Designing an antibody Fv against a phage gp6-like head-tail connector protein

The target is a phage gp6-like head-tail connector protein from Lactobacillaceae: MTVTVEQVQTELHIDGEEEILQSLITEGQDYIRSAVDYNISIEDYEKYPLFDRAVKTYVSSYYYDRSTGVGTSKGLAMMINHLRGRMWQFADNAKPGGDNDGQN

The starting Fv, its heavy (H:) and light (L:) chains each numbered sequentially: VH: QVQLVQSGAEVKKPGASVKVSCKAFGYTFTDHYMHWVRQAPGQGLEWVGWIEPEDGLTNYAQKFQGRVTMTRDTSISTAYMELSRLRSDDTAVYYCARELDDKSAFDIWGQGTMVTVSS VL: DIQMTQSPSSVSASVGDRVTIACRASESLDYGLNWYQQRPGKAPQLLIYATDDLHSGVPSRFSGSGSGTDFTLTINSLQPEDFATYYCQQGYSLPYTFGGGTKLEIK

A model of the two together, with the target as the first chain:
Amino acid sequence: MTVTVEQVQTELHIDGEEEILQSLITEGQDYIRSAVDYNISIEDYEKYPLFDRAVKTYVSSYYYDRSTGVGTSKGLAMMINHLRGRMWQFADNAKPGGDNDGQN
Amino acid sequence: QVQLVQSGAEVKKPGASVKVSCKAFGYTFTDHYMHWVRQAPGQGLEWVGWIEPEDGLTNYAQKFQGRVTMTRDTSISTAYMELSRLRSDDTAVYYCARELDDKSAFDIWGQGTMVTVSS
Amino acid sequence: DIQMTQSPSSVSASVGDRVTIACRASESLDYGLNWYQQRPGKAPQLLIYATDDLHSGVPSRFSGSGSGTDFTLTINSLQPEDFATYYCQQGYSLPYTFGGGTKLEIK
């Protein structure tokens, strides 16, 4: 599932501003991926609703309070910490065979 | 009432295996990661690993990799930890612990299972 | 692995005292620092998660603070039930790790 400008407009009650919102969505995706593991594909991140929630949290924070950022960092940081524990399984996609799985 | 109830104490010889169970009550078992943490007598806490009950995905601390296996049976809301090739320094209380909603913190703990490894 | 250092290892105090316990991480944790209480013979119990969020049912005399690598648990006006061992735990990255514990004893 991909975060869209329309979803953000609906949740934040914003009319227009498509270019700014799209820029913040892209920035948020890059920020979260860089904080977890940028080499894992966006498609793998988007399998998890928590990633989409983290992106929307980023957009909300930076749309309303770009100058500080402090008010959103704890909630977003906790989502990123959880994603960091979850996404390790996709780091093995760079290994031959892709069979290093903690399954069982 | 939310709780985790673990299987009883075990006494094992070096080289054996032990399997500890952890049954969940009062919440949706598949909604929370299950962690295992151990505590040697008179010592602190050591994280062993976690399992995601819905899909069975696991992650183990490196020192246990190759010796620990975490599994679950969602039909009876029960998680399991098996530790093989036991040695005396595996003597500890083993806890299962539920993760608080995406916080990487452990809000509900089982009562603990003492595993004693001696010759 | 992120190393967690607690200090002091033990402290003696009286009912009504204020106690602080320090926890230092070898790397920045952002807000990923949790606190637990363990009474003798019992499982640990969560006190505080995400640095300063009080877990449900925990008395308001407990508080957490800190940032980066340095964190503090504060207990105001100690009660008899607060004499226990306290652990910090980082939830920032795997493997999750705990501090060595601080034993709070009655003076």

All structures and binding effects here are computed, not measured.

Step 1. Changing L:Ala50 to Tyr is predicted to give a far weaker binder than the starting design. This CDR-L2 alanine rests against target Met78 and makes a backbone hydrogen bond to target Lys74. The variant cannot be placed reliably, perhaps because the ring crowds that spot, and alanine stays.

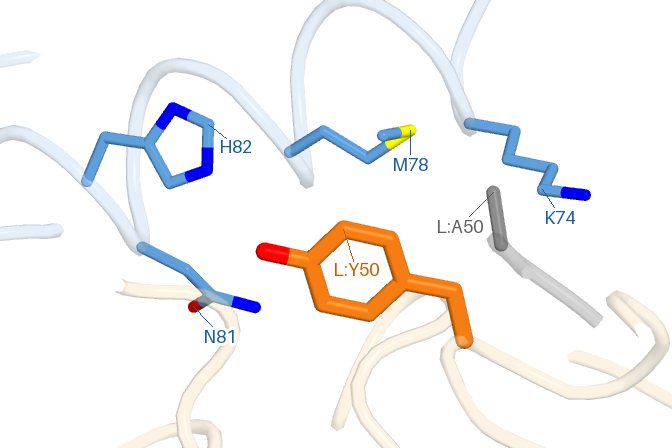
L:Ala50 to Tyr, with the old side chain gray, the new one orange, and target Lys74, Met78, Asn81 and His82 blue. In every panel, a dashed line is a polar contact in that particular model; the discussion ignores those that don't recur across predictions.

Step 2. For H:Tyr33 to Asn, H:Glu52 to Tyr and L:Ala50 to Lys, the computation gives much weaker binding. These changes remove a ring from target His82, take an acid from target Arg86 and put a positive charge near target Lys74. Any could hurt, and with no dependable complex, none is kept.

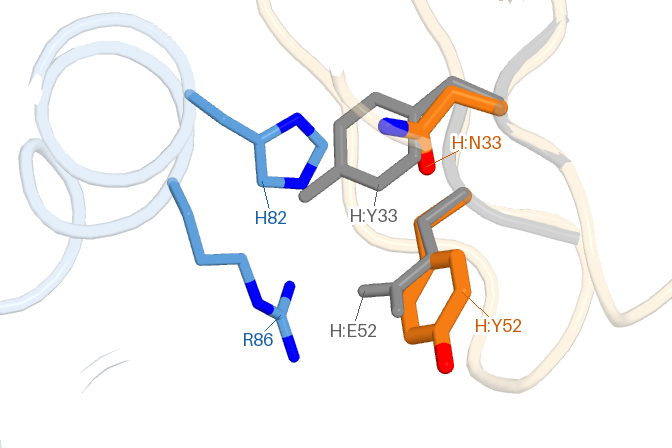
H:Glu52 to Tyr and H:Tyr33 to Asn, overlaid on the earlier pose beside target His82 and Arg86.

Step 3. The variant with L:Leu29 to Ile and L:Tyr31 to Phe is predicted to bind far more weakly, and is dropped. In CDR-L1, the leucine grazes target Asn81 and the tyrosine lies against target Lys74 and Ala77. Those contacts do not explain why such conservative changes leave the pose uncertain.

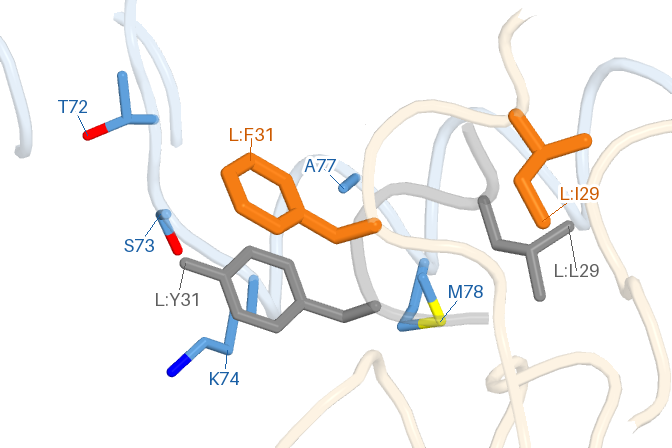
L:Tyr31 to Phe and L:Leu29 to Ile, near target Lys74, Ala77 and Met78.

Step 4. With L:Asp53 to Ser and L:Tyr92 to Lys, the target is expected to be held about as well as before. Serine replaces a salt bridge to target Lys74 with a hydrogen bond. In CDR-L3, lysine loses the backbone hydrogen bond to target Arg84 but lies along it and Asn81, its long aliphatic stem plausibly standing in for the ring. The starting design remains the best design so far.

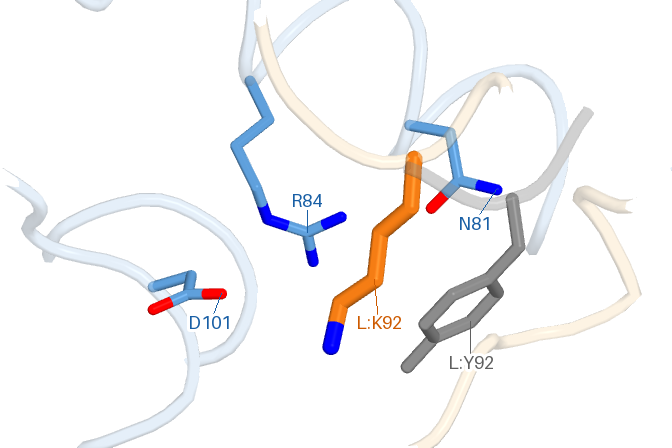
L:Tyr92 to Lys, with target Asn81, Arg84 and Asp101.

Step 5. L:Tyr92 to Asn is tried with L:Ser93 to Asp, and predicted binding is judged worse. The serine only brushes target Arg84, whereas the tyrosine leans on it. Shorter asparagine may lose that packing, though there is no trustworthy structure to check. Both changes are discarded.

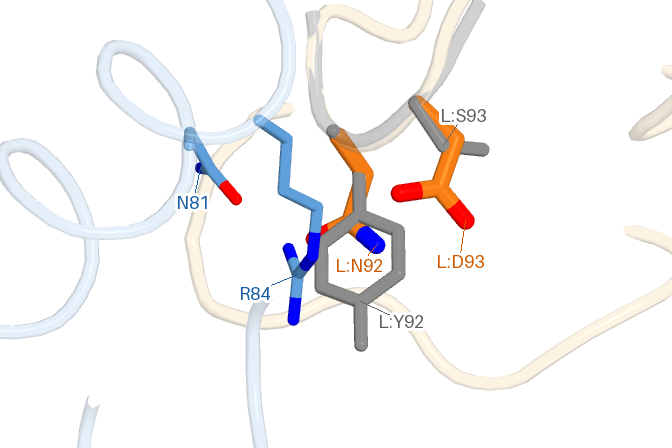
L:Tyr92 to Asn and L:Ser93 to Asp, beside target Asn81 and Arg84.

Step 6. Versus the best design so far, H:Asp102 to Tyr is predicted to make the stronger binder. The CDR-H3 aspartate contacts only target His82, through packing and a hydrogen bond. Tyrosine gives up that bond but spreads across target Leu50, Arg53, Met78, Met79 and His82, suggesting that this partly hydrophobic helical surface suits a ring better than a short acid. The pose shifts, L:Tyr92 also reaches target Asn81, and the change is carried forward.

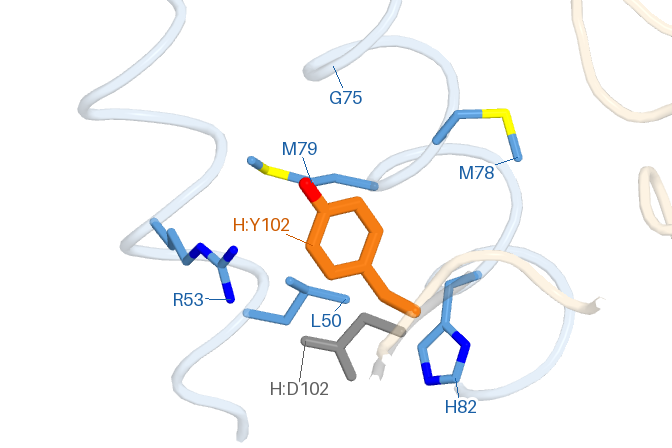
H:Asp102 to Tyr, among target Leu50, Arg53, Met78, Met79 and His82.

Step 7. Computed binding for H:Glu52 to His with L:Tyr31 to Phe is essentially unaltered. Phenylalanine keeps the packing against target Lys74 and Ala77, so the hydroxyl looks dispensable here. Histidine loses the CDR-H2 salt bridge to target Arg86, a loss perhaps cushioned by nearby H:Asp55. Neither change is adopted.

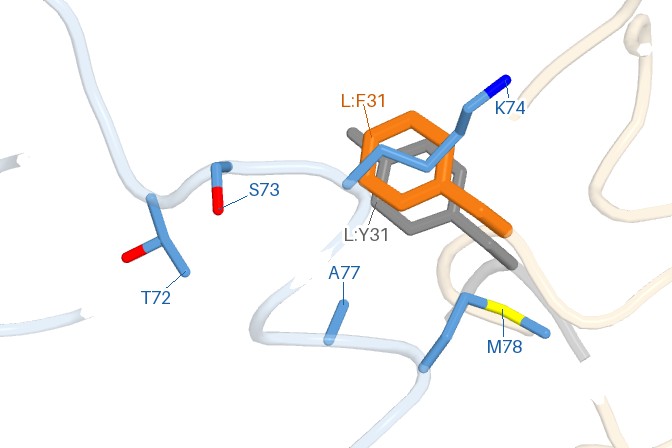
L:Tyr31 to Phe, beside target Lys74, Ala77 and Met78.

Step 8. The variant combining L:Asp30 to Ile, L:Tyr31 to His and L:Tyr92 to Arg is modelled as a much weaker binder. The aspartate makes little contact, but the tyrosines cover the target helix at Lys74, Ala77, Asn81 and Arg84. Replacing both, while bringing a positive charge toward target Arg84, may be why no convincing complex emerges. The set is rejected.

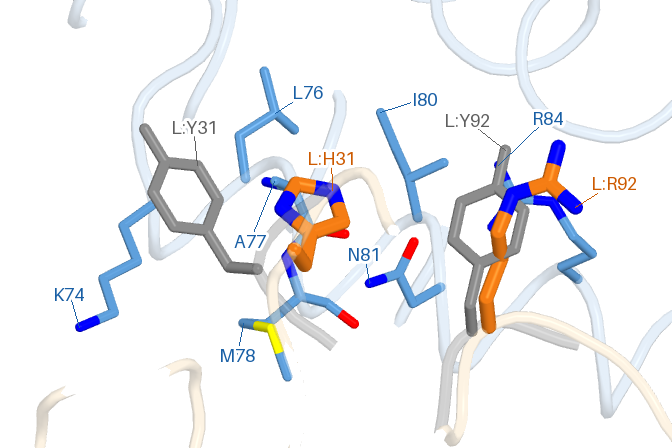
L:Tyr31 to His and L:Tyr92 to Arg, overlaid on the earlier pose with target Lys74, Ala77, Asn81 and Arg84.

Step 9. With H:Tyr102 to Asp, L:Tyr31 to Phe and L:Tyr92 to Phe, predicted engagement of the target is far worse. The light-chain changes remove only hydroxyls, while the reversion removes the ring spanning target Leu50, Met78 and Met79. That makes the reversion the natural suspect, but it is not isolated and the pose is unreliable. All three tyrosines stay.

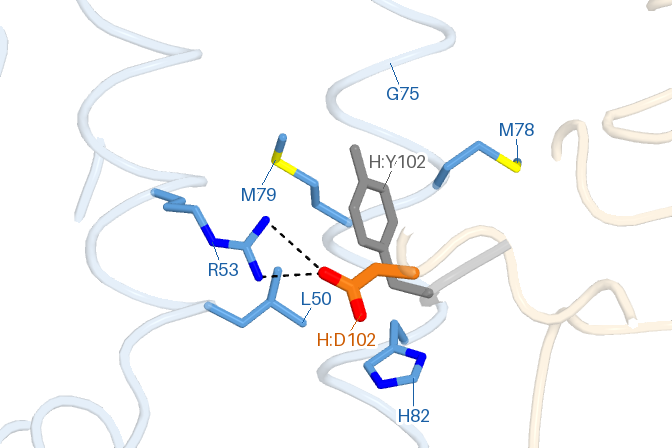
H:Tyr102 to Asp, among target Leu50, Arg53, Met78, Met79 and His82.

Step 10. H:Lys103 to Tyr, H:Ser104 to Thr and L:Gly32 to Leu are assessed together, and modelled binding is much worse. The lysine lies on target Met78, the serine skims target His82, and the glycine sits at the edge of target Met78 and Asn81. Added bulk may crowd the helix, although the variant has no well-defined placement. Nothing is retained.

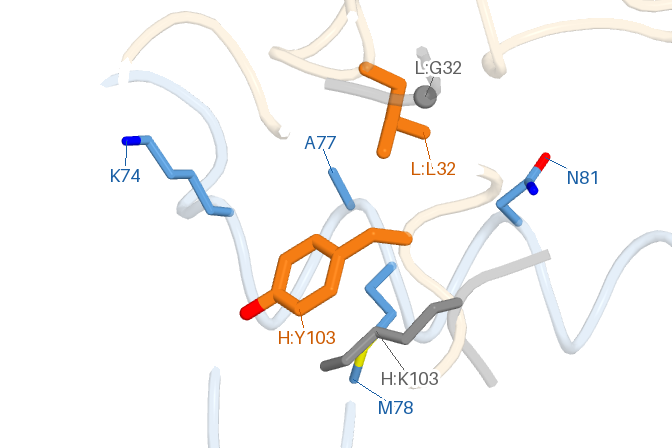
L:Gly32 to Leu and H:Lys103 to Tyr, near target Lys74, Ala77, Met78 and Asn81.

Step 11. Against the best design so far, L:Leu29 to Ser with L:Asp53 to Gln is predicted to give the weaker binder. Neither new residue holds a steady contact, so a salt bridge to target Lys74 disappears. The pose shifts, gaining contacts at target His82 and Asn81 but losing heavy-chain contacts with target Arg86, Trp88 and Met78. Since serine at L:53 is tolerated in step 4, lost charge alone seems an incomplete explanation. The pair is dropped.

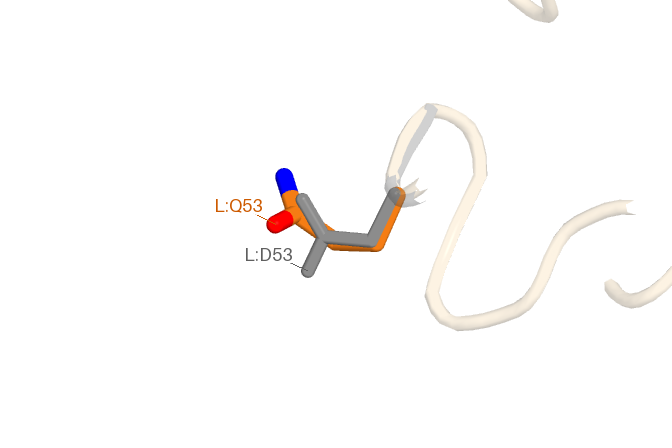
L:Asp53 to Gln, with the old binder overlaid on the new pose and no target residue close enough to draw.

Step 12. For L:Ala50 to Ile, the computation gives far weaker binding. Alanine fits closely against target Lys74 and Met78, and with isoleucine no credible complex is found. Even a hydrophobic replacement fares badly beside the methionine, which points to limited room. Alanine stays.

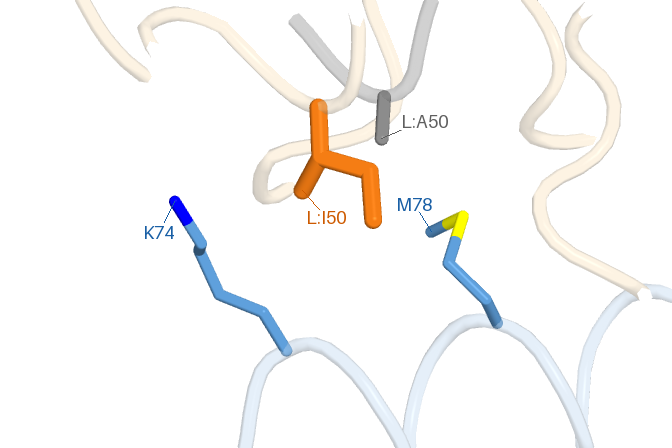
L:Ala50 to Ile, beside target Lys74 and Met78.

Step 13. The variant with H:Leu57 to Val and L:Leu94 to Pro is predicted to be a stronger binder. In CDR-H2, valine keeps contact with target Arg86 and lets go of Gln89; in CDR-L3, proline stays on target Gly85 and lets go of Trp88. The contacts do not explain the gain, though proline may stiffen its loop. Both changes go forward.

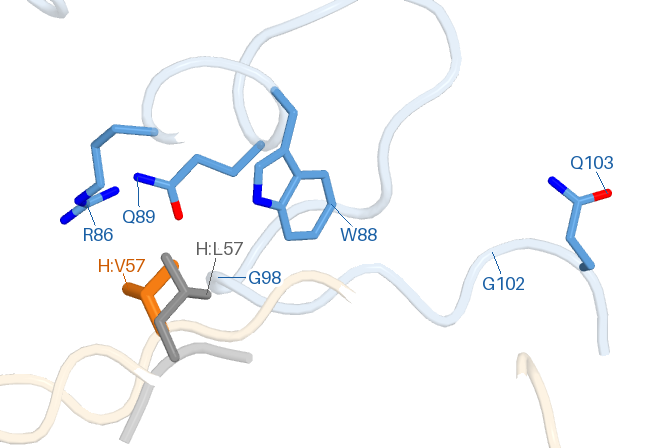
H:Leu57 to Val, near target Arg86, Trp88 and Gln89.

Step 14. With L:Gly32 to Asn, L:Pro94 to Leu and L:Tyr96 to Trp, the target is expected to be held far less well. The larger residues make only glancing contacts along the target helix. The pose moves, and the heavy chain loses the H:Tyr33 hydrogen bond and H:Trp50 packing at target Arg86, plus H:Asn59 packing at target Trp88. Light-chain bulk may be levering it away. None of these changes is kept.

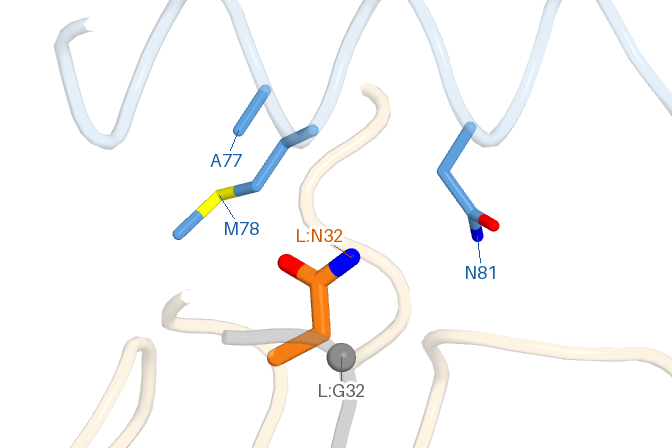
L:Gly32 to Asn, beside target Ala77, Met78 and Asn81.

Step 15. L:Ala50 to Tyr is tried with L:Gly91 to Ser, and computed binding is judged worse. This time the ring settles against target Lys74, Ala77 and Met78, but L:Tyr31 loses its hold on the first two, as though one ring displaces the other. Serine, like glycine, scarcely reaches target Asn81. The pair is set aside.

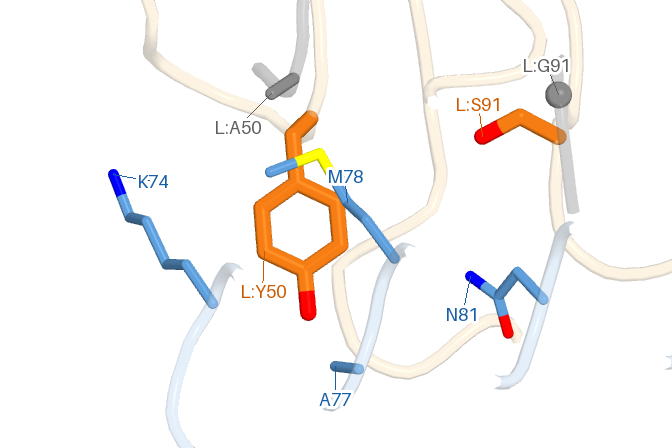
L:Ala50 to Tyr and L:Gly91 to Ser, with target Lys74, Ala77, Met78 and Asn81.

Step 16. Versus the best design so far, H:Glu52 to Asp, H:Lys103 to Leu and H:Ser104 to Thr are expected to give the stronger binder. Aspartate preserves the salt bridge to target Arg86, leucine offers target Met78 an uncharged, hydrophobic partner, and threonine still only brushes target His82. H:Tyr102 gains a backbone hydrogen bond to that histidine, so CDR-H3 may be better seated. All three are kept and share the credit.

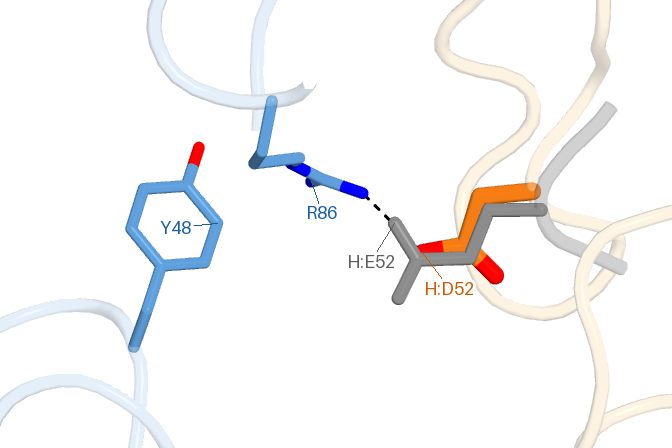
H:Glu52 to Asp, with target Tyr48 and Arg86.

Step 17. Computed binding for L:Leu29 to Asn with L:Asp52 to Tyr is weaker. Neither replacement keeps a stable contact, and target Lys74 loses both its salt bridge to L:Asp52 and its backbone hydrogen bond with L:Ala50. New packing of L:Pro94 against target Trp88 apparently cannot compensate, and the changes are dropped.

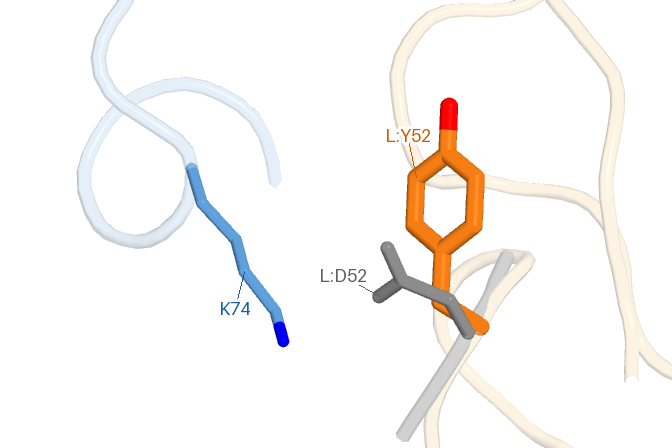
L:Asp52 to Tyr, beside target Lys74.

Step 18. The variant with L:Asp30 to Asn and L:Tyr92 to Asp is predicted to be a far weaker binder. The original residues make backbone hydrogen bonds to target Asn81 and Arg84, respectively, and the ring also packs against that arginine. A short acid may be a poor substitute despite its complementary charge, but the pose is too uncertain to tell. Neither change is kept.

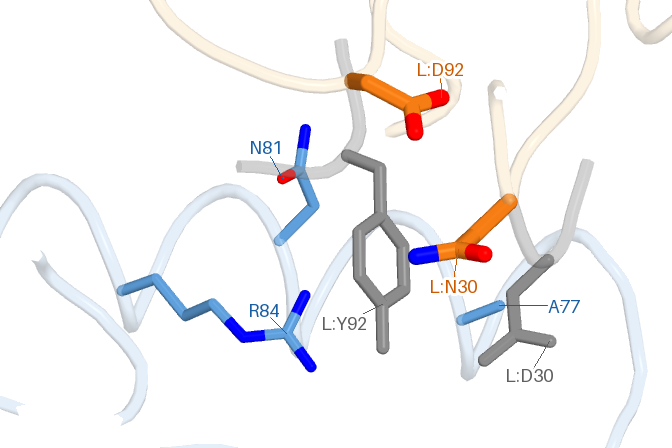
L:Tyr92 to Asp and L:Asp30 to Asn, near target Ala77, Asn81 and Arg84.

The best design overall comes from step 16 and includes the changes of steps 6 and 13: VH: QVQLVQSGAEVKKPGASVKVSCKAFGYTFTDHYMHWVRQAPGQGLEWVGWIDPEDGVTNYAQKFQGRVTMTRDTSISTAYMELSRLRSDDTAVYYCARELDYLTAFDIWGQGTMVTVSS VL: DIQMTQSPSSVSASVGDRVTIACRASESLDYGLNWYQQRPGKAPQLLIYATDDLHSGVPSRFSGSGSGTDFTLTINSLQPEDFATYYCQQGYSPPYTFGGGTKLEIK

It is predicted to bind far better than the starting design, with moderate confidence in the modelled interface.

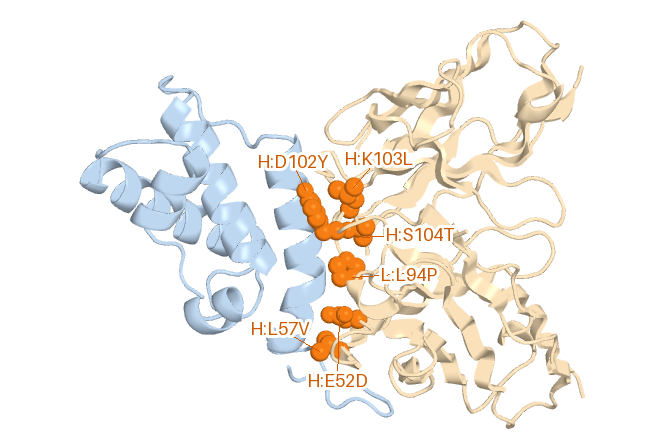
The final complex, with the target pale blue, the binder pale orange and side chains that differ from the start as orange spheres.

The predictions favor a binder that covers the target's helical surface from Lys74 to Arg86, with hydrophobic packing in the middle and acids at both ends. The clearest gain is tyrosine at H:102, over target Leu50, Met78 and Met79. Beside it, H:Leu103 meets target Met78, while H:Tyr33 and H:Glu99 hold target His82. L:Asp52 and L:Asp53 pair with target Lys74, and H:Asp52 and H:Asp55 with target Arg86, though not every acid appears essential. H:Val57 and L:Pro94 are favored as a pair.

On the light chain, the predictions also favor an aromatic ring at L:31 and a side chain at L:92 long enough to lie along target Arg84. They argue most directly against enlarging L:Ala50. From combined changes only, they also discourage bulk at L:Gly32, short polar residues at L:92 and giving up L:Asp52.